# Nanobody edits against a Streptomyces helix-turn-helix regulator

## The site

This site asks a binder to cover nonpolar side chains on short helices while accommodating the charges and exposed backbone around them. The target is a helix-turn-helix transcriptional regulator from Streptomyces, possibly a single domain of it, and the binder is a 118-residue nanobody.

Target sequence: MRTRPSPPPGLIYIGDTASGPGIASRLGITPGTVRKWRMKGRGPQTFKVGGRVVAREHAVAEYIAAQERA

Starting nanobody: EVQLVESGGGLVQAGGSLRLSCAASGSTSRIRVMRWYRQAPGKQRELVASIYSNGMTEYVDSVKGRFTISRDNAENTLYLQMNSLKPEDTAVYYCWDNRGSDTLRFYWGQGTQVTVSS

This is the structural model for those sequences.
């Protein structure tokens, strides 16, 4: 099984890496749910780097805070 | 419906230790994020520690090396071990639980008072 390379500094992948929890773990949902939300235009802002879906760490934190306020 | 109840707070001298517990009732989930927050008089509530669904933890710098967040999924209980306590740790400590499936759900406990005297 291949180990995924770490994301660029300040970015996180959907799944966990050696550098820390990914988008799914930080939101308390599965990677499949993250992908489903992304297809529906829901969830924290994401974009691609090197063909992989990433988010900025602060964008995930801000999304959680905004959802709590709503 | 989830209800969170904190316990284990109290009065302790500087340098001492306390262990906070947060018992969650209602339906349980292994996939969730739990946190401890605290709020000192006249200050905004601040994040103290997080434990993510994968078991990874994060701490605010001021408590690193002194506090340890942990959980027991079988008992649906969150813990905060607080060592080397300082007067500036005095606050009401709140348990926080985040769960999701279609949407995120957030739950707060009512808080437990921690007072550290010099």
């Amino acid at each position: 099984m291949r180990t995924r390379p770490s994301p660029p500094p300040g970015l996180i992948y959907i799944g966990d890496t050696a550098s820390g929890p990914g988008i799914a773990s930080r939101l308390g949902i599965t990677p499949g749910t993250v992908r489903k939300w992304r297809m529906k235009g829901r969830g924290p802002q994401t974009f691609k780097v090197g063909g992989r879906v990433v988010a900025r760490e602060h964008a995930v934190a801000e999304y959680i805070a905004a959802q709590e306020r709503a | 419906e989830v209800q969170l109840v904190e316990s284990g707070g109290g009065l302790v001298q500087a340098g001492g230790s306390l262990r906070l517990s947060c018992a969650a009732s209602g339906s349980t989930s292994r996939i969730r994020v739990m946190r401890w927050y605290r709020q000192a008089p006249g200050k905004q509530r601040e994040l103290v520690a997080s434990i993510y669904s994968n078991g990874m933890t994060e701490y605010v710098d001021s408590v690193k090396g002194r506090f340890t967040i942990s959980r027991d999924n079988a008992e649906n209980t969150l813990y905060l071990q607080m060592n080397s306590l300082k007067p500036e740790d005095t606050a009401v400590y709140y348990c926080w639980d985040n769960r999701g499936s279609d949407t995120l759900r957030f739950y707060w406990g009512q808080g437990t008072q921690v007072t550290v005297s010099s």

Numbering is sequential along each chain and follows no antibody scheme. All structures are computed, and every binding outcome comes from a prediction about the interface, with nothing measured. Each trial edits the template, the best design so far. Residues belong to the binder unless labelled as the target's.

## CDR3 and the end of CDR2

Trial 1 combines E58F and L104F, and computed binding is far weaker. In the template, E58 forms a salt bridge with target R26, and L104 packs against target W37, Y63 and Q67. The variant has no reliable pose. Either the lost charge or the added bulk could be responsible.

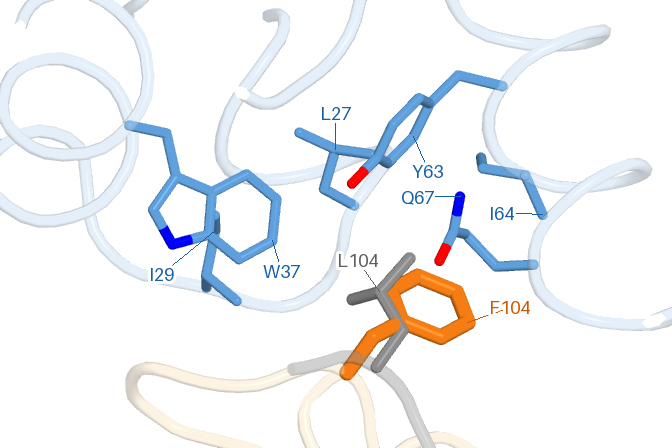
L104F near target W37, Y63 and Q67, with the old side chain gray, the new one orange and target residues blue. In every panel, a dashed line is a polar contact in that particular model; the text follows the consensus of the predictions, so the two can differ.

Trial 2 evaluates F106L, and the predicted verdict is strongly detrimental. The F106 ring lies against target I64, Q67 and E68, whereas the leucine variant cannot be placed with confidence. Leucine is also nonpolar, so size or flatness probably matters here.

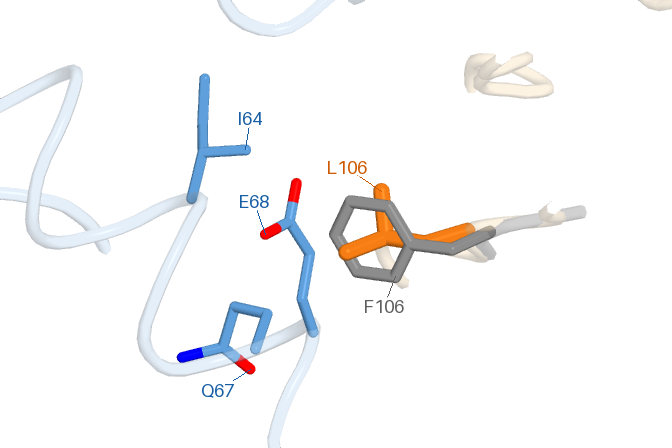
F106L beside target I64, Q67 and E68.

In trial 3, E58D with G100P is predicted to be unfavorable. The shorter acid in CDR2 loses the salt bridge to target R26 and only grazes target P21. Proline packs against target G28 and I29, which glycine hardly reached, but framework W108 loses its contacts with target E68. The new packing apparently fails to offset the losses.

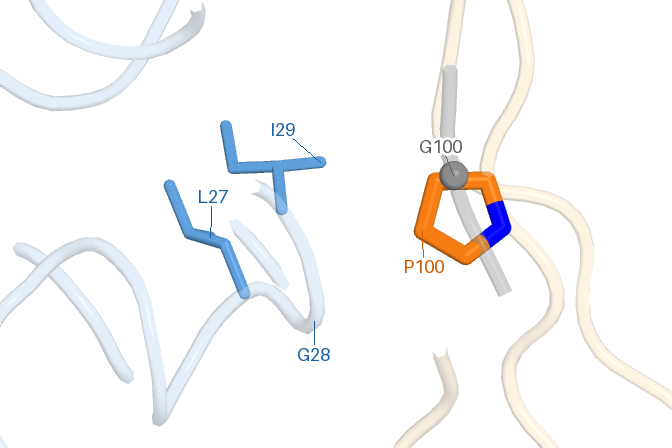
G100P beside target L27, G28 and I29.

Trial 4 considers D102E with T103D, which worsens modelled binding. D103 gains a salt bridge to target R42, but position 102 gives up its backbone hydrogen bond to that arginine, and W108 loses its hydrogen bond to target E68. An added charge pair may not repay a disturbed loop.

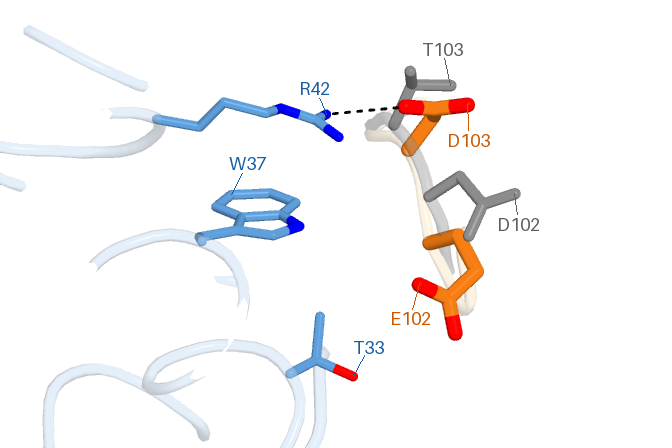
D102E and T103D near target T33, W37 and R42.

## CDR1 and CDR2 around target D16

In trial 5, M34L with N54T favors predicted binding. Position 34 in CDR1 has no persistent target contact before or after. T54 keeps the hydrogen bond to target D16 but leaves target S25, while M56 gains packing on target D16 and E58 on target P21. CDR2 may sit more closely, though neither edit is isolated. Both enter the template.

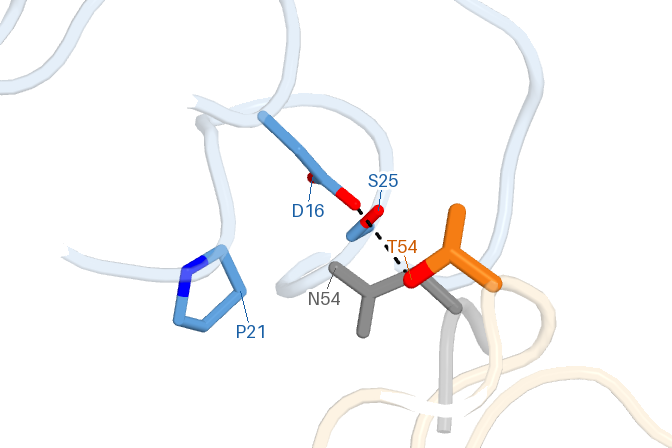
N54T near target D16, P21 and S25.

Trial 6 introduces R32N and T54R, and computed binding improves over the template. Position 32 only brushes target G28 in either form. R54 replaces the hydrogen bond to target D16 with a salt bridge, a plausible but unisolated source of the gain. The improvement comes although E58 nears the like-charged target E57 and N98 loses a hydrogen bond to the target L27 backbone. Both edits are carried forward.

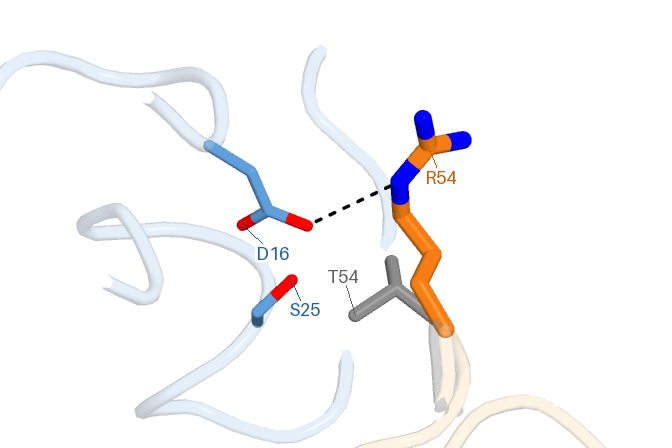
T54R beside target D16 and S25.

For Y52H with M56H, trial 7 computes much weaker binding. Y52 packs against target P21, S25 and R26. H52 keeps two of these partners and hydrogen-bonds to the target S25 backbone, while H56 retains target P21 but loses target D16 and G20. Two polar rings probably cover this surface less well than tyrosine and methionine.

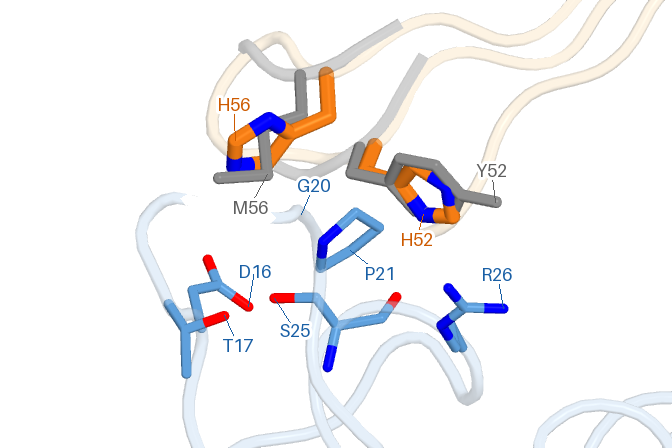
M56H and Y52H near target D16, G20, P21, S25 and R26.

Trial 8 evaluates R54K with R99G, and the predicted verdict is highly detrimental. Lysine preserves the salt bridge to target D16, and R99 had scarcely touched the target. However, S101 loses its backbone hydrogen bond to target W37, L104 leaves target Q67, and binder Y37 replaces W108 as hydrogen-bond partner of target E68. Glycine may loosen CDR3, although the lysine could also contribute.

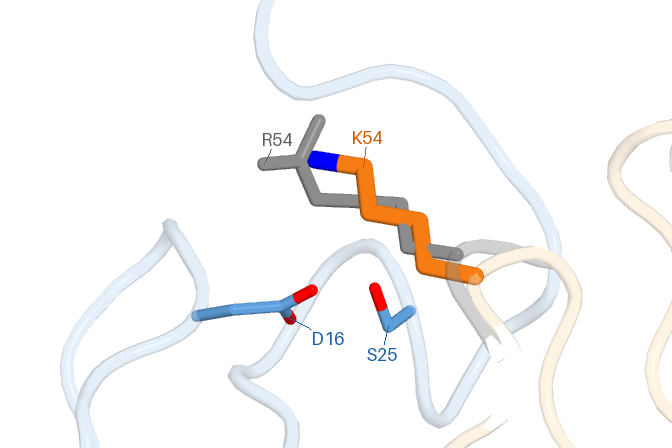
R54K beside target D16 and S25.

## The target helices opposite CDR2 and CDR3

In trial 9, F106L on the current template is predicted to be very unfavorable. Leucine still touches target Q67 and E68 but no longer reaches target I64, and the salt bridge from E58 to target R26 disappears. Together with trial 2, this suggests that the broad ring helps seat the binder.

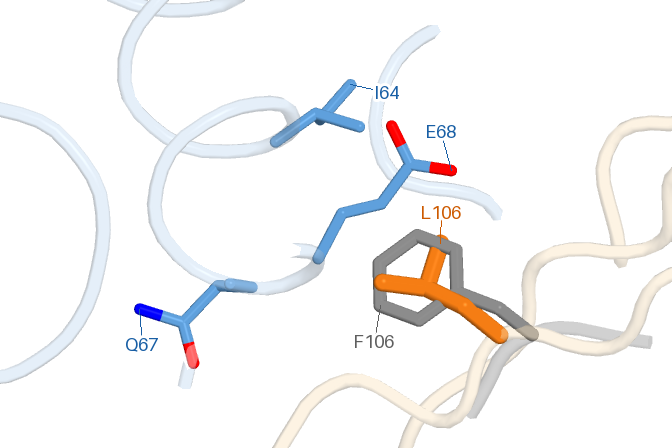
F106L against target I64, Q67 and E68.

Trial 10 considers Y52L with F106Q, which sharply worsens modelled binding. The edits remove one ring from target P21, S25 and R26 and another from target I64, Q67 and E68. No dependable pose remains, so the two effects cannot be separated.

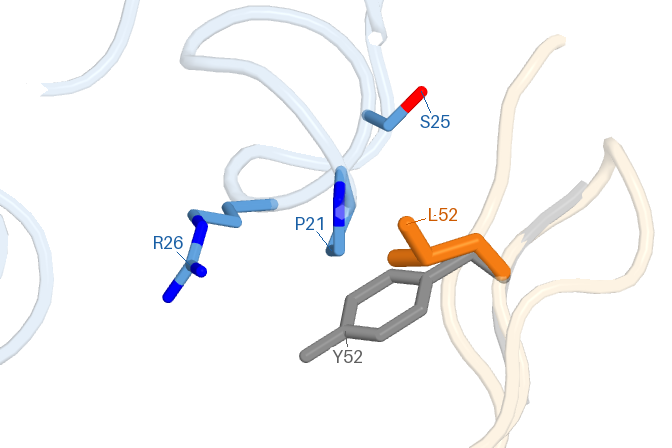
Y52L near target P21, S25 and R26, with the variant laid onto the earlier design's pose.

In trial 11, T103V has an essentially neutral influence on predicted binding. Threonine and the similarly shaped valine both only skim target W37, suggesting that the hydroxyl contributes little. The template keeps T103.

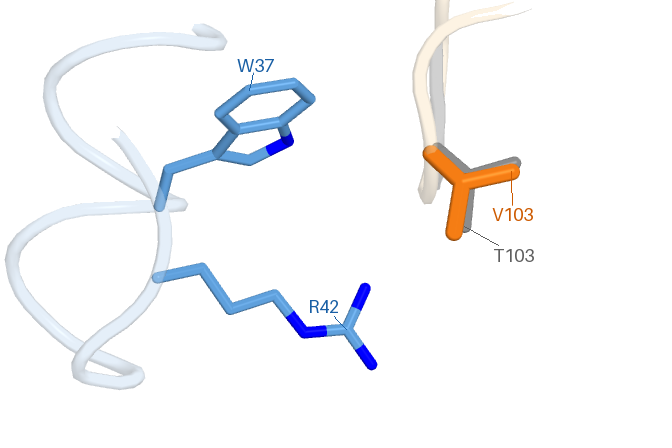
T103V near target W37 and R42.

Trial 12 introduces N98L, and computed binding improves over the template. Asparagine made only glancing contact with target R26, L27, G28 and I64. Leucine packs against target L27 and I64, and G100 gains a backbone-to-backbone hydrogen bond with target G28. A nonpolar side chain appears to suit these two aliphatic partners and may help settle the loop. The template takes L98.

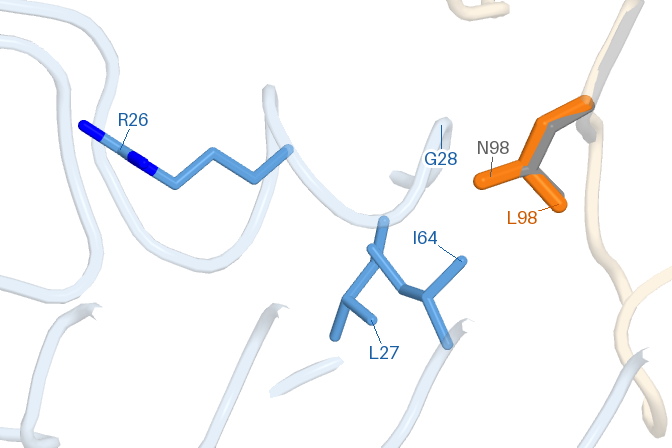
N98L among target R26, L27, G28 and I64.

For Y52S with L98K, trial 13 computes far weaker binding. Serine removes the ring lying on target P21, S25 and R26, and lysine brings a charge to the position facing target L27 and I64. Both are plausible liabilities, but the variant has no credible pose to distinguish them.

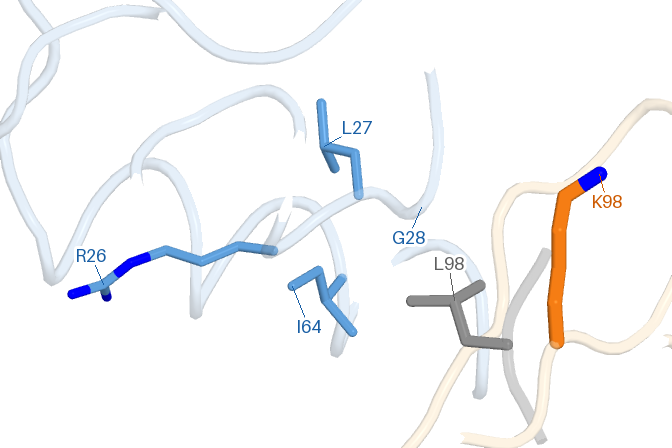
L98K near target R26, L27, G28 and I64.

## CDR1, CDR2 and CDR3 from target P21 to E68

Trial 14 evaluates I31Y with Y52S, and the predicted verdict is detrimental. I31 packs against target I29 and T30, while tyrosine keeps only target T30. S52 merely grazes target P21 and S25, and the S101 hydrogen bond to target W37 is lost. A pose survives here, which hints that L98K added to the damage in trial 13.

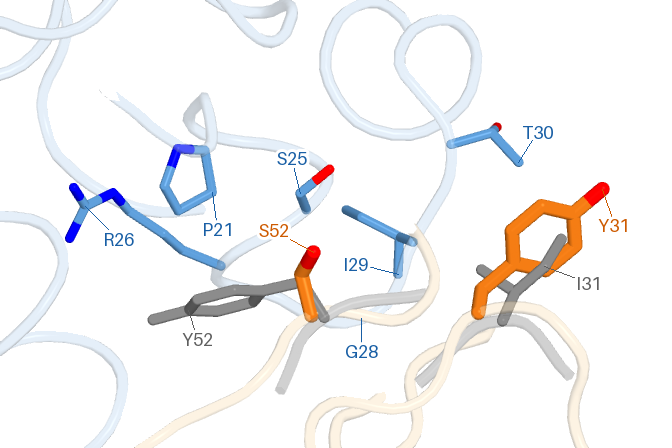
I31Y and Y52S near target P21, S25, R26, I29 and T30.

In trial 15, Y52I with L98T is predicted to be highly unfavorable, and no pose can be trusted. Isoleucine lacks the flat face that tyrosine presents to target P21, S25 and R26. Threonine is shorter and more polar than the leucine against target L27 and I64. Either change could undo the packing.

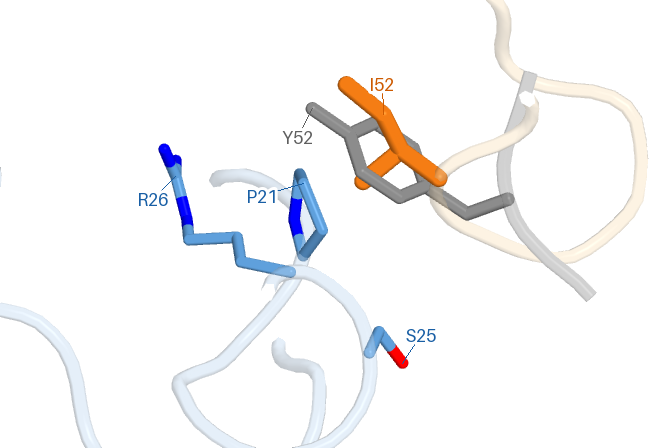
Y52I near target P21, S25 and R26.

Trial 16 considers L104Y, which greatly worsens modelled binding. Tyrosine touches the same target residues as leucine: L27, W37, Y63 and Q67. However, L98 loses target L27, and S101 loses its hydrogen bond to target W37. The ring probably crowds its neighbors, a reading compatible with the phenylalanine variant of trial 1.

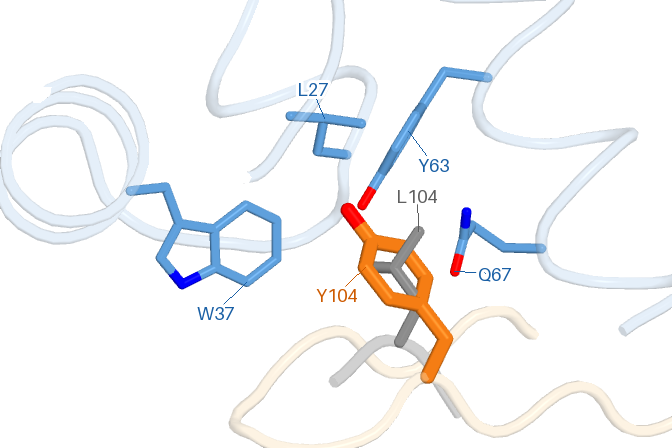
L104Y among target L27, W37, Y63 and Q67.

In trial 17, G100S with F106H strongly disfavors predicted binding. Serine loses the backbone hydrogen bond to target G28, and S101 loses its bond to target W37. Histidine keeps target E68 but leaves target I64 and Q67. The loop may need glycine's flexibility, and a smaller, polar ring seems a poor substitute for phenylalanine.

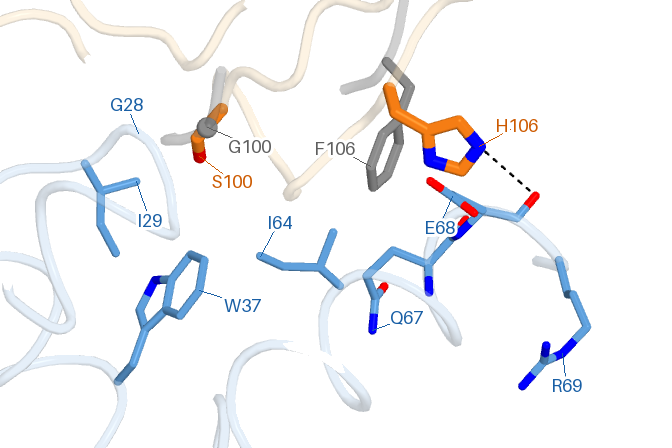
F106H and G100S near target G28, I29, W37, I64, Q67 and E68.

## The whole interface

The best design is the template from trial 12, carrying R32N, M34L, N54R and N98L. Its predicted binding is far better than that of the starting nanobody, and its interface is modelled with confidence.

Final nanobody: EVQLVESGGGLVQAGGSLRLSCAASGSTSRINVLRWYRQAPGKQRELVASIYSRGMTEYVDSVKGRFTISRDNAENTLYLQMNSLKPEDTAVYYCWDLRGSDTLRFYWGQGTQVTVSS

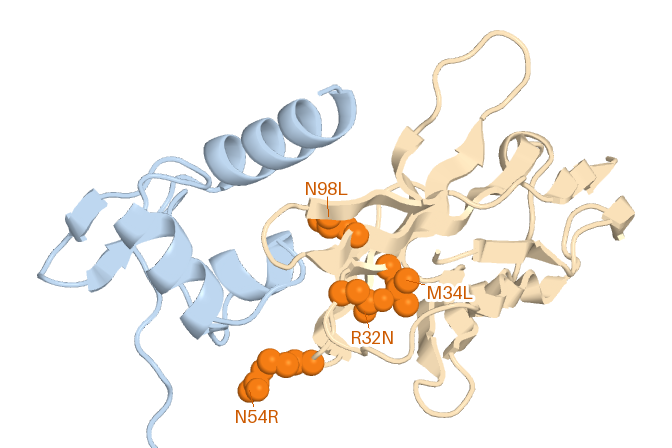
The final complex, with the target pale blue, the binder pale orange and side chains that differ from the start as orange spheres.

The predictions favor a nonpolar CDR3 core: L98 against target L27 and I64, L104 among target L27, W37, Y63 and Q67, and F106 across target I64, Q67 and E68. Single edits support each of these choices. Around the core, G100, S101 and D102 use their backbones to hydrogen-bond with target G28, W37 and R42, respectively, while W96 and W108 hydrogen-bond with target E68.

On the other side, the predictions favor tyrosine at 52 over target P21, S25 and R26, arginine at 54 opposite target D16, and nonpolar packing from I31 and M56. These preferences rest on paired edits and are less certain.

The modelled outcomes argue against smaller or more polar residues at 52 and 106, rings at 104, polar or charged residues at 98, and edits that disturb the CDR3 backbone. Position 103 tolerates valine, but a salt bridge gained there comes with no predicted benefit when neighboring hydrogen bonds are lost.